A phenylalanine on one of the strands of Fnr, the fumarate/nitrate reduction transcriptional regulator of Gammaproteobacteria, is the most distinctive residue of the site considered here. It lies near a leucine, among loops carrying histidines, glycines and charged side chains. The starting design is a helical minibinder of 64 residues.

Target sequence: MSKPIPLSEKGSSSVSCRDCGLFDLCFAQEVAESRRDELDRIIRRQRPLKREAHLFHAGQQFRSVCVVQSGTVKTYQLSSEGDEIVTGFHLPGELIGLDAIGKGRHPEFAVALDDSRYCDIPFRDFQRILDESPSVNQLMLKLLSADMAETRELLLVIGRMDARARVATFLLNMSRRLASRGEDDMRFRLAMDRRDIANYLSLTIETVSRTLSWMQKEEMLSVRGKLVQLLDRDALLDTAGREHEELLAHAG

Starting binder sequence: GYIPIIDVIHKIFEVLEELGEEDPNVGVSSFRELRKKEKEEGREFTKEDVREATEEFLEEYRAQ

The predicted pose of the binder on its target:
Amino acid sequence: MSKPIPLSEKGSSSVSCRDCGLFDLCFAQEVAESRRDELDRIIRRQRPLKREAHLFHAGQQFRSVCVVQSGTVKTYQLSSEGDEIVTGFHLPGELIGLDAIGKGRHPEFAVALDDSRYCDIPFRDFQRILDESPSVNQLMLKLLSADMAETRELLLVIGRMDARARVATFLLNMSRRLASRGEDDMRFRLAMDRRDIANYLSLTIETVSRTLSWMQKEEMLSVRGKLVQLLDRDALLDTAGREHEELLAHAG
Amino acid sequence: GYIPIIDVIHKIFEVLEELGEEDPNVGVSSFRELRKKEKEEGREFTKEDVREATEEFLEEYRAQ
Repeated sequence: MSKPIPLSEKGSSSVSCRDCGLFDLCFAQEVAESRRDELDRIIRRQRPLKREAHLFHAGQQFRSVCVVQSGTVKTYQLSSEGDEIVTGFHLPGELIGLDAIGKGRHPEFAVALDDSRYCDIPFRDFQRILDESPSVNQLMLKLLSADMAETRELLLVIGRMDARARVATFLLNMSRRLASRGEDDMRFRLAMDRRDIANYLSLTIETVSRTLSWMQKEEMLSVRGKLVQLLDRDALLDTAGREHEELLAHAG
Repeated sequence: GYIPIIDVIHKIFEVLEELGEEDPNVGVSSFRELRKKEKEEGREFTKEDVREATEEFLEEYRAQ
């Protein structure tokens, strides 16, 4: 009887970053060519993460930065009552775990919404590259700055927009991000359910549902389960307040 | 004394790891039960209280 090859051995035979289908979306593209071979040697690719499994939990010691290869990963914190507070959804090519660098422990949980795969970048080894390369160090600062800007965008959404604007902004943001990954910008699947969307936008599930129903009645979109079909992008832009769409389009 | 929420969570997961529990969902459930007990008792738990509550939660959880 033959046994299947262990998942760890499958990951060790992975393709280099240059040949990765996500290269154009991944921070690895911005690493100077003289350092890419070093990065390739430290990355552990194609690590499996089953749906509902955690990539890391709050309080876990920081050892690695992760890049989503496939699937979608949700990040969240816990309120004082133990309720989830969703802080982000991470798509293929996106980094997770940058917020743990400063204190050496993860402040958030990260959980797979779908069967996923990820690249694992051991930070001790990556730190050596950072220390020896001013250009790679500058890239890390740029990535941290972009993460900070995204957090401020969410503050504007939650702090200044009404429910309809929040949902429209969310859908337009997901449409653009998924389109960058080869999906159809007018027809795409959301990995998260309405509970997670509501949590992320600081709305009730009932409010998200009523908003989506209103959008369907107005023929802006059609929703069936997790599948979204946009019908009138201009109407969604008007609902979001067009100034936010232009900012999101430019940040892409 | 007062313990920040993140430090309570850290302590819970530290205790669970010592007891061989690796499922983060158990840690989340333990935190929820601890906060409920803290509210019922009307006081703030110390690190020792957090350890005891976590040990008690896991024992009950595994008995199910």

All structures and effects come from computational prediction, and none has been measured in the laboratory. Each round is compared with the baseline, the best design up to that point.

## Round 1: H10V and F31T

On the binder's first helix, H10 touches target G59 and R105 and hydrogen bonds to the G59 backbone. On its second helix, F31 rests against target L78 and G82. With both mutated, predicted affinity is about the same, and the baseline stands. The smaller V10 and T31 keep only G59 and L78, respectively, while binder R32 gains a salt bridge to target D83 that may offset the losses.

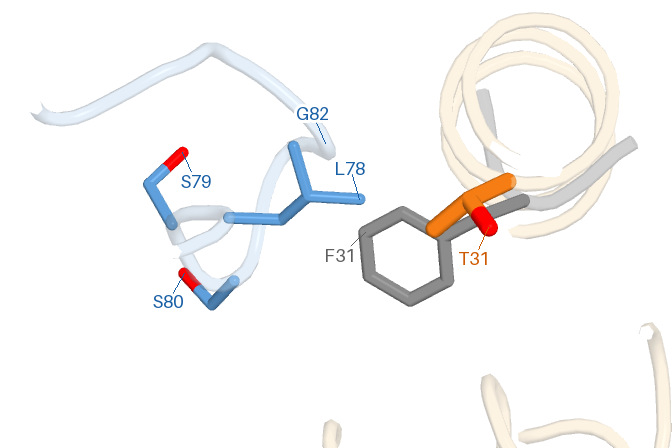
F31T near target L78, S79, S80 and G82, with the old side chain in gray, the new one in orange and target residues in blue. Only one of the repeated predictions is pictured each time, with dashes for its possible hydrogen bonds; the discussion ignores those that don't recur across predictions.

## Round 2: H10M

The same histidine, which meets target G59 and R105, now becomes methionine. This mutation is predicted to improve binding and is carried forward. M10 gives up the hydrogen bond but still touches both residues, suggesting that a long, flexible, nonpolar side chain suits this spot better than a polar ring.

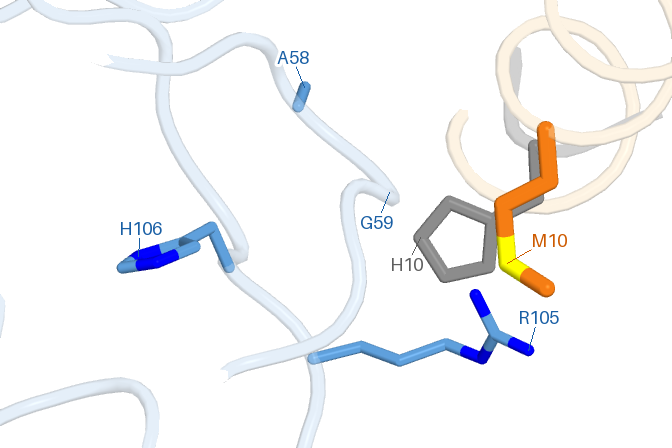
H10M beside target A58, G59, R105 and H106.

## Round 3: I9E

Binder I9, which in the baseline sits against target A58 and F109, is replaced by glutamate. Predicted affinity falls sharply, and the mutation is discarded. The variant cannot be placed reliably on the target, so its contacts are unknown. A likely cause is the cost of burying a charge against nonpolar side chains.

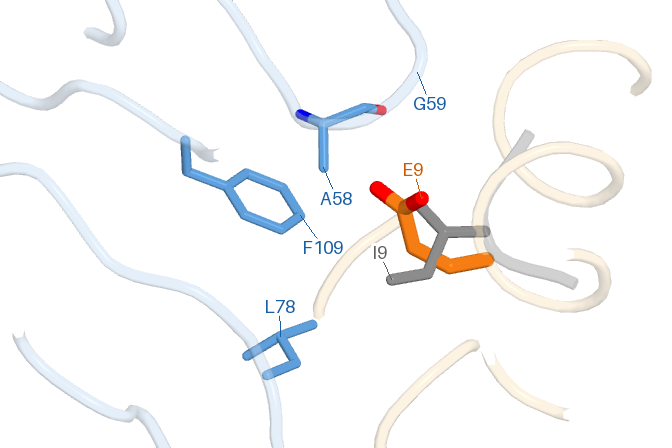
I9E, with the variant overlaid on the earlier design's pose, near target A58, G59, L78 and F109.

## Round 4: M10L and V28F

Binder M10 contacts target G59 and R105, while V28, on the second helix, lies against target L78 and F109. The modelled interaction gets much weaker with these mutations, and neither is kept. The binder shifts, leaving L10 grazing target A58 and F28 touching H54 and F109 but not L78. The ring may be too bulky for the valine's place, although its effect cannot be separated from that of M10L.

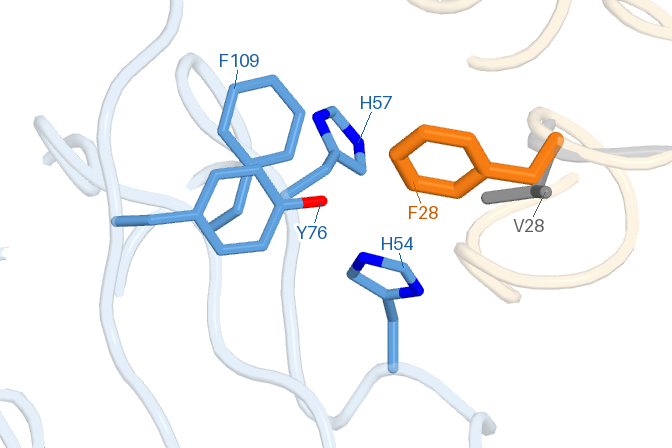
V28F, with the old binder overlaid on the new pose, near target H54, H57, Y76 and F109.

## Round 5: P24A

Alanine replaces P24, a second-helix residue that touches target H54 and H57. Predicted affinity rises, and A24 joins the baseline. Only the H54 contact remains, so the contacts do not explain the gain; alanine's greater preference for helices may contribute.

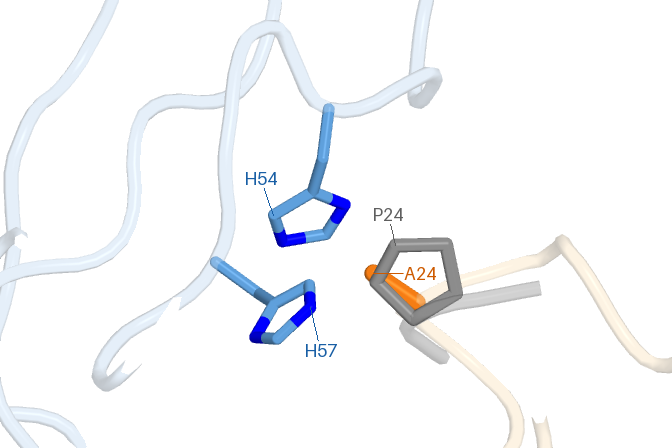
P24A next to target H54 and H57.

## Round 6: I5V

Binder I5, which leans on target S80, is shortened to valine. Predicted binding is essentially unchanged, and the baseline keeps isoleucine. V5 still reaches S80, so the extra carbon appears dispensable.

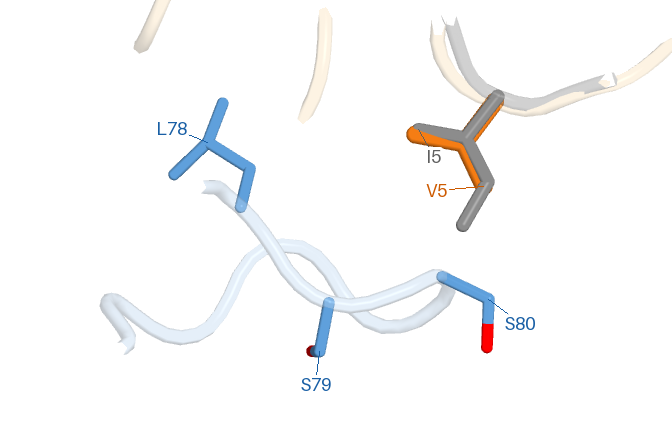
I5V alongside target L78, S79 and S80.

## Round 7: N25L

Binder N25 hydrogen bonds to the backbone of target E52. Mutating it to leucine is predicted to impair binding, so asparagine stays. L25 touches target H54 instead, and this packing apparently does not repay the loss of a bond that its nonpolar side chain cannot form.

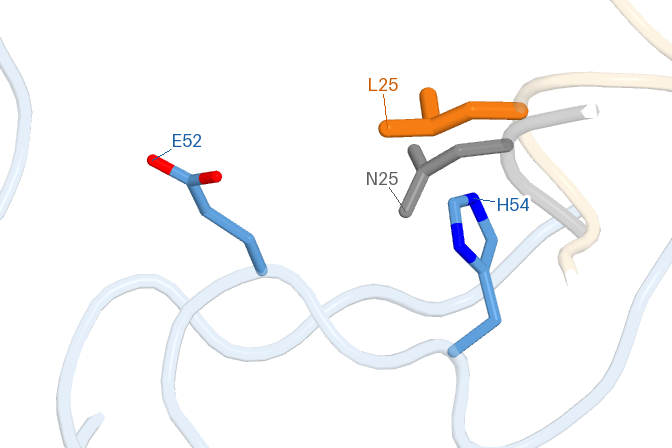
N25L with target E52 and H54.

## Round 8: I6Y and M10D

Both mutations fall on the binder's first helix, where I6 touches target A58 and M10 touches G59 and R105. The pair is predicted to diminish binding and is set aside. Y6 only brushes target Q77 and P107, and D10 hardly reaches A58 and G59. Looser packing at either position could be responsible, and the aspartate forms no salt bridge with R105 despite their opposite charges.

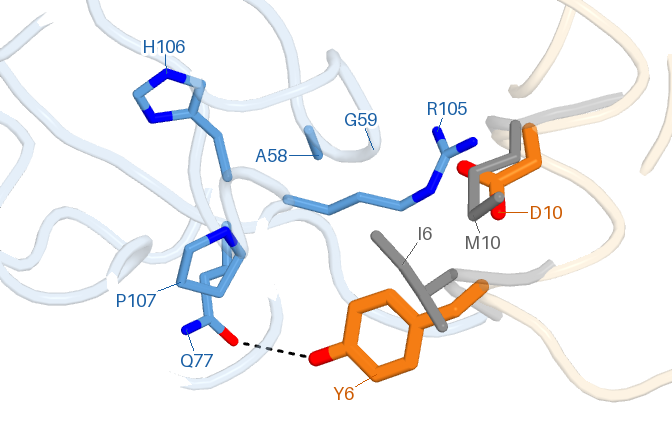
I6Y and M10D among target A58, G59, Q77, R105, H106 and P107.

## Round 9: I6M and F31Y

Binder I6, against target A58, becomes methionine, and binder F31, against target L78 and G82, becomes tyrosine. The modelled interaction gets stronger, and both mutations enter the baseline. M6 spans A58 and P107, while Y31 keeps the ring's contacts and adds a hydrogen bond to the target S79 backbone. Binder R32 also gains a salt bridge with target E84. Adding contacts while preserving the existing ones probably helps, but neither mutation can be credited alone.

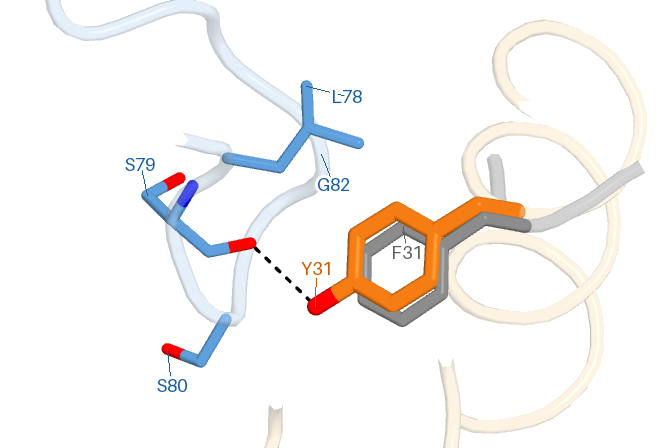
F31Y beside target L78, S79, S80 and G82.

## Round 10: R35N

Asparagine replaces binder R35, which lies against target S80 and hydrogen bonds to its backbone. Predicted affinity falls, and arginine is retained. N35 preserves the bond but not the packing, and binder I9 loses touch with target L78. The length of arginine therefore seems to matter along with its polar tip.

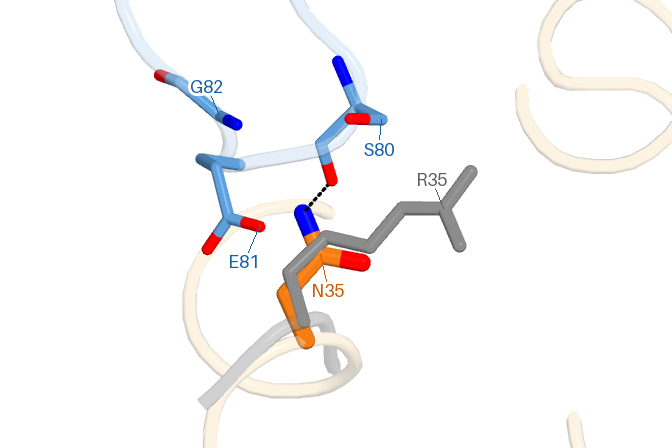
R35N near target S80, E81 and G82.

## Round 11: I9T

Binder I9, now nestled among target A58, L78 and F109, is mutated to threonine. This is predicted to impair binding severely, and the baseline holds. T9 reaches only A58; in addition, binder M6 loses A58 and binder R35 loses its bond to S80. As with glutamate, a polar side chain seems a poor substitute on this hydrophobic patch.

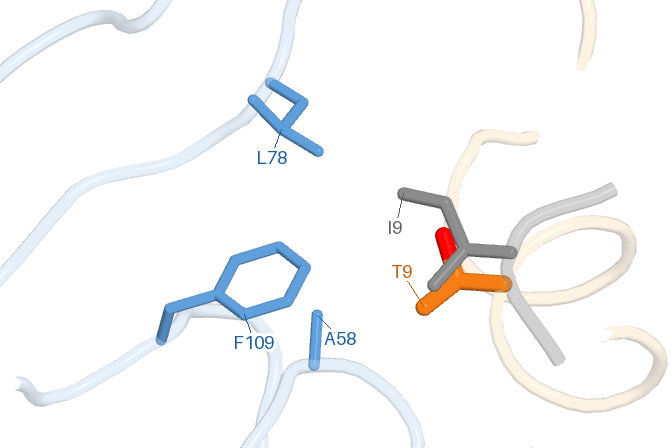
I9T facing target A58, L78 and F109.

## Round 12: F13S and R32Y

Binder F13 rests on target H57 and F109. Binder R32 touches target G82, bonds to its backbone and pairs with E84. When both are replaced, the modelled interaction gets far weaker, and the variant is dropped. In a shifted pose, S13 hydrogen bonds to target R105 and the G59 backbone, while Y32 merely skims Y76 and L78. Salt bridges appear from binder E17 and E22 to target R105 and R63, but binder I9 and V28 both leave L78. The new polar contacts apparently cannot replace those lost, though either mutation could be the main cause.

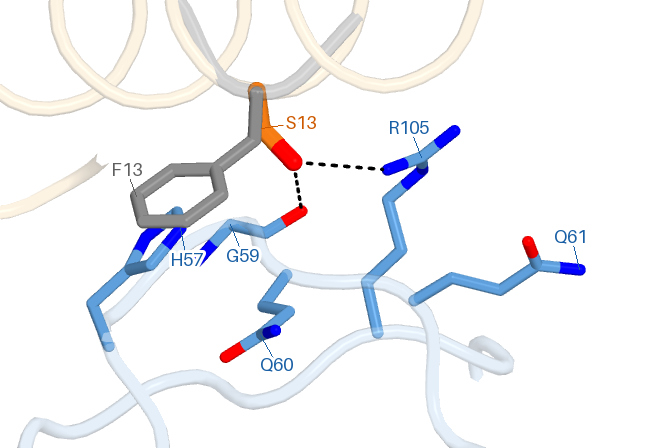
F13S, with the old binder overlaid on the new pose, near target H57, G59, Q60, Q61 and R105.

## Round 13: D49E

D49, on the binder's third helix, has no persistent contact with the target. Lengthening it to glutamate leaves predicted affinity about level, and the mutation is not adopted. E49 keeps the same charge and likewise stays out of the interface.

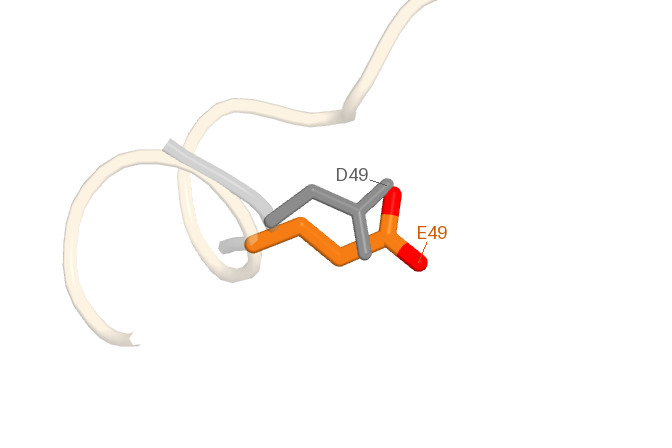
D49E, with no target residue close enough to draw.

## Round 14: D7E

The same substitution is made at binder D7, which sits on the first helix without steadily engaging the target. The modelled interaction is much as before, so aspartate remains. The longer E7 finds no lasting partner either.

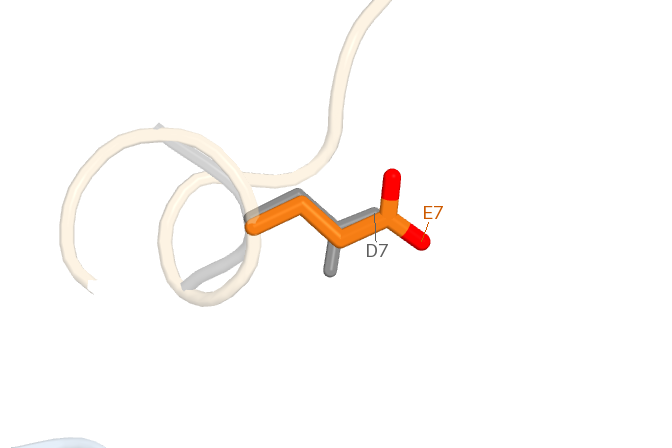
D7E, shown without target residues because none lies nearby.

## Round 15: I5V and E44P

The mutation of binder I5, against target S80, returns together with a proline at E44, a binder loop residue outside the interface. No appreciable change in binding is predicted, and neither is carried forward. V5 again touches S80, and P44 makes no stable target contact, suggesting that the loop tolerates proline.

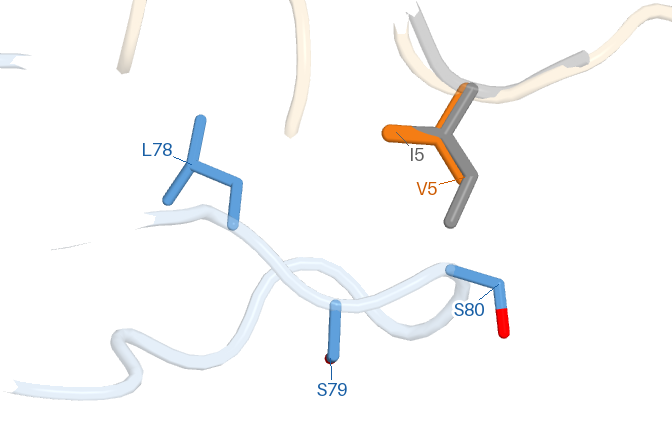
I5V next to target L78, S79 and S80.

## Round 16: E59A

Binder E59, a third-helix residue with no regular target partner, is trimmed to alanine. Predicted affinity holds roughly steady, and the baseline is unchanged. A59 is also unengaged, so this charge seems to matter little to the interface.

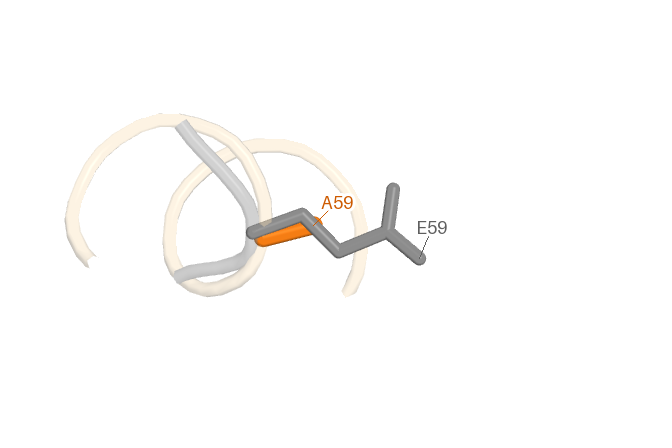
E59A, with no target residue within drawing range.

## Round 17: K11I

Isoleucine replaces K11, a first-helix residue lacking sustained contact with the target. The mutation is predicted to have little effect on binding and is not kept. I11 does not engage the target either, and added hydrophobicity presumably offers little without a surface to cover.

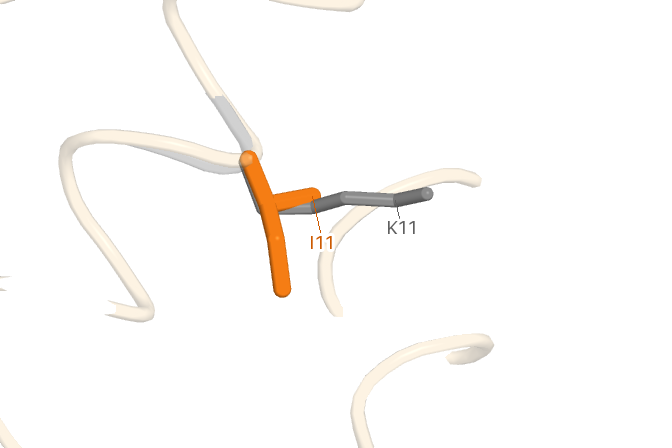
K11I, with no target residue near enough to appear.

## The resulting design

The best design is that of round 9, which carries I6M, H10M, P24A and F31Y. Its interface is modelled with confidence, and its predicted binding is far stronger than that of the starting design.

Final binder sequence: GYIPIMDVIMKIFEVLEELGEEDANVGVSSYRELRKKEKEEGREFTKEDVREATEEFLEEYRAQ

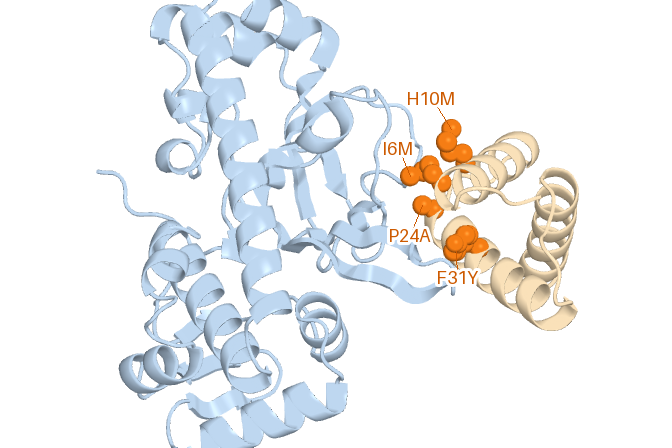
The whole final complex, with the target in pale blue, the binder in pale orange and the side chains that differ from the start as orange spheres.

The predictions favor a hydrophobic center, with binder I9, F13 and V28 covering target F109 and its neighbors H57, A58 and L78. The evidence is clearest at position 9, where both a charged and a small polar residue sharply lower predicted affinity. An aromatic ring at 13 and a compact side chain at 28 also appear preferable, though both inferences rest on paired mutations. Beside this center, flexible methionine is favored at 10, against target G59 and R105, and possibly at 6, against A58 and P107. Alanine is preferred to proline at 24, and either isoleucine or valine serves at 5.

Around the rim, the predictions favor binder side chains that hydrogen bond to the target backbone: N25 to E52, Y31 to S79, R32 to G82 and R35 to S80, with R32 also pairing with E84. The individual contributions of Y31 and R32 remain unresolved, and the mutations tried outside the interface make little predicted difference. The changes to avoid are polar residues in the center, a nonpolar replacement at 25, a shortened side chain at 35 and, probably, extra bulk at 28.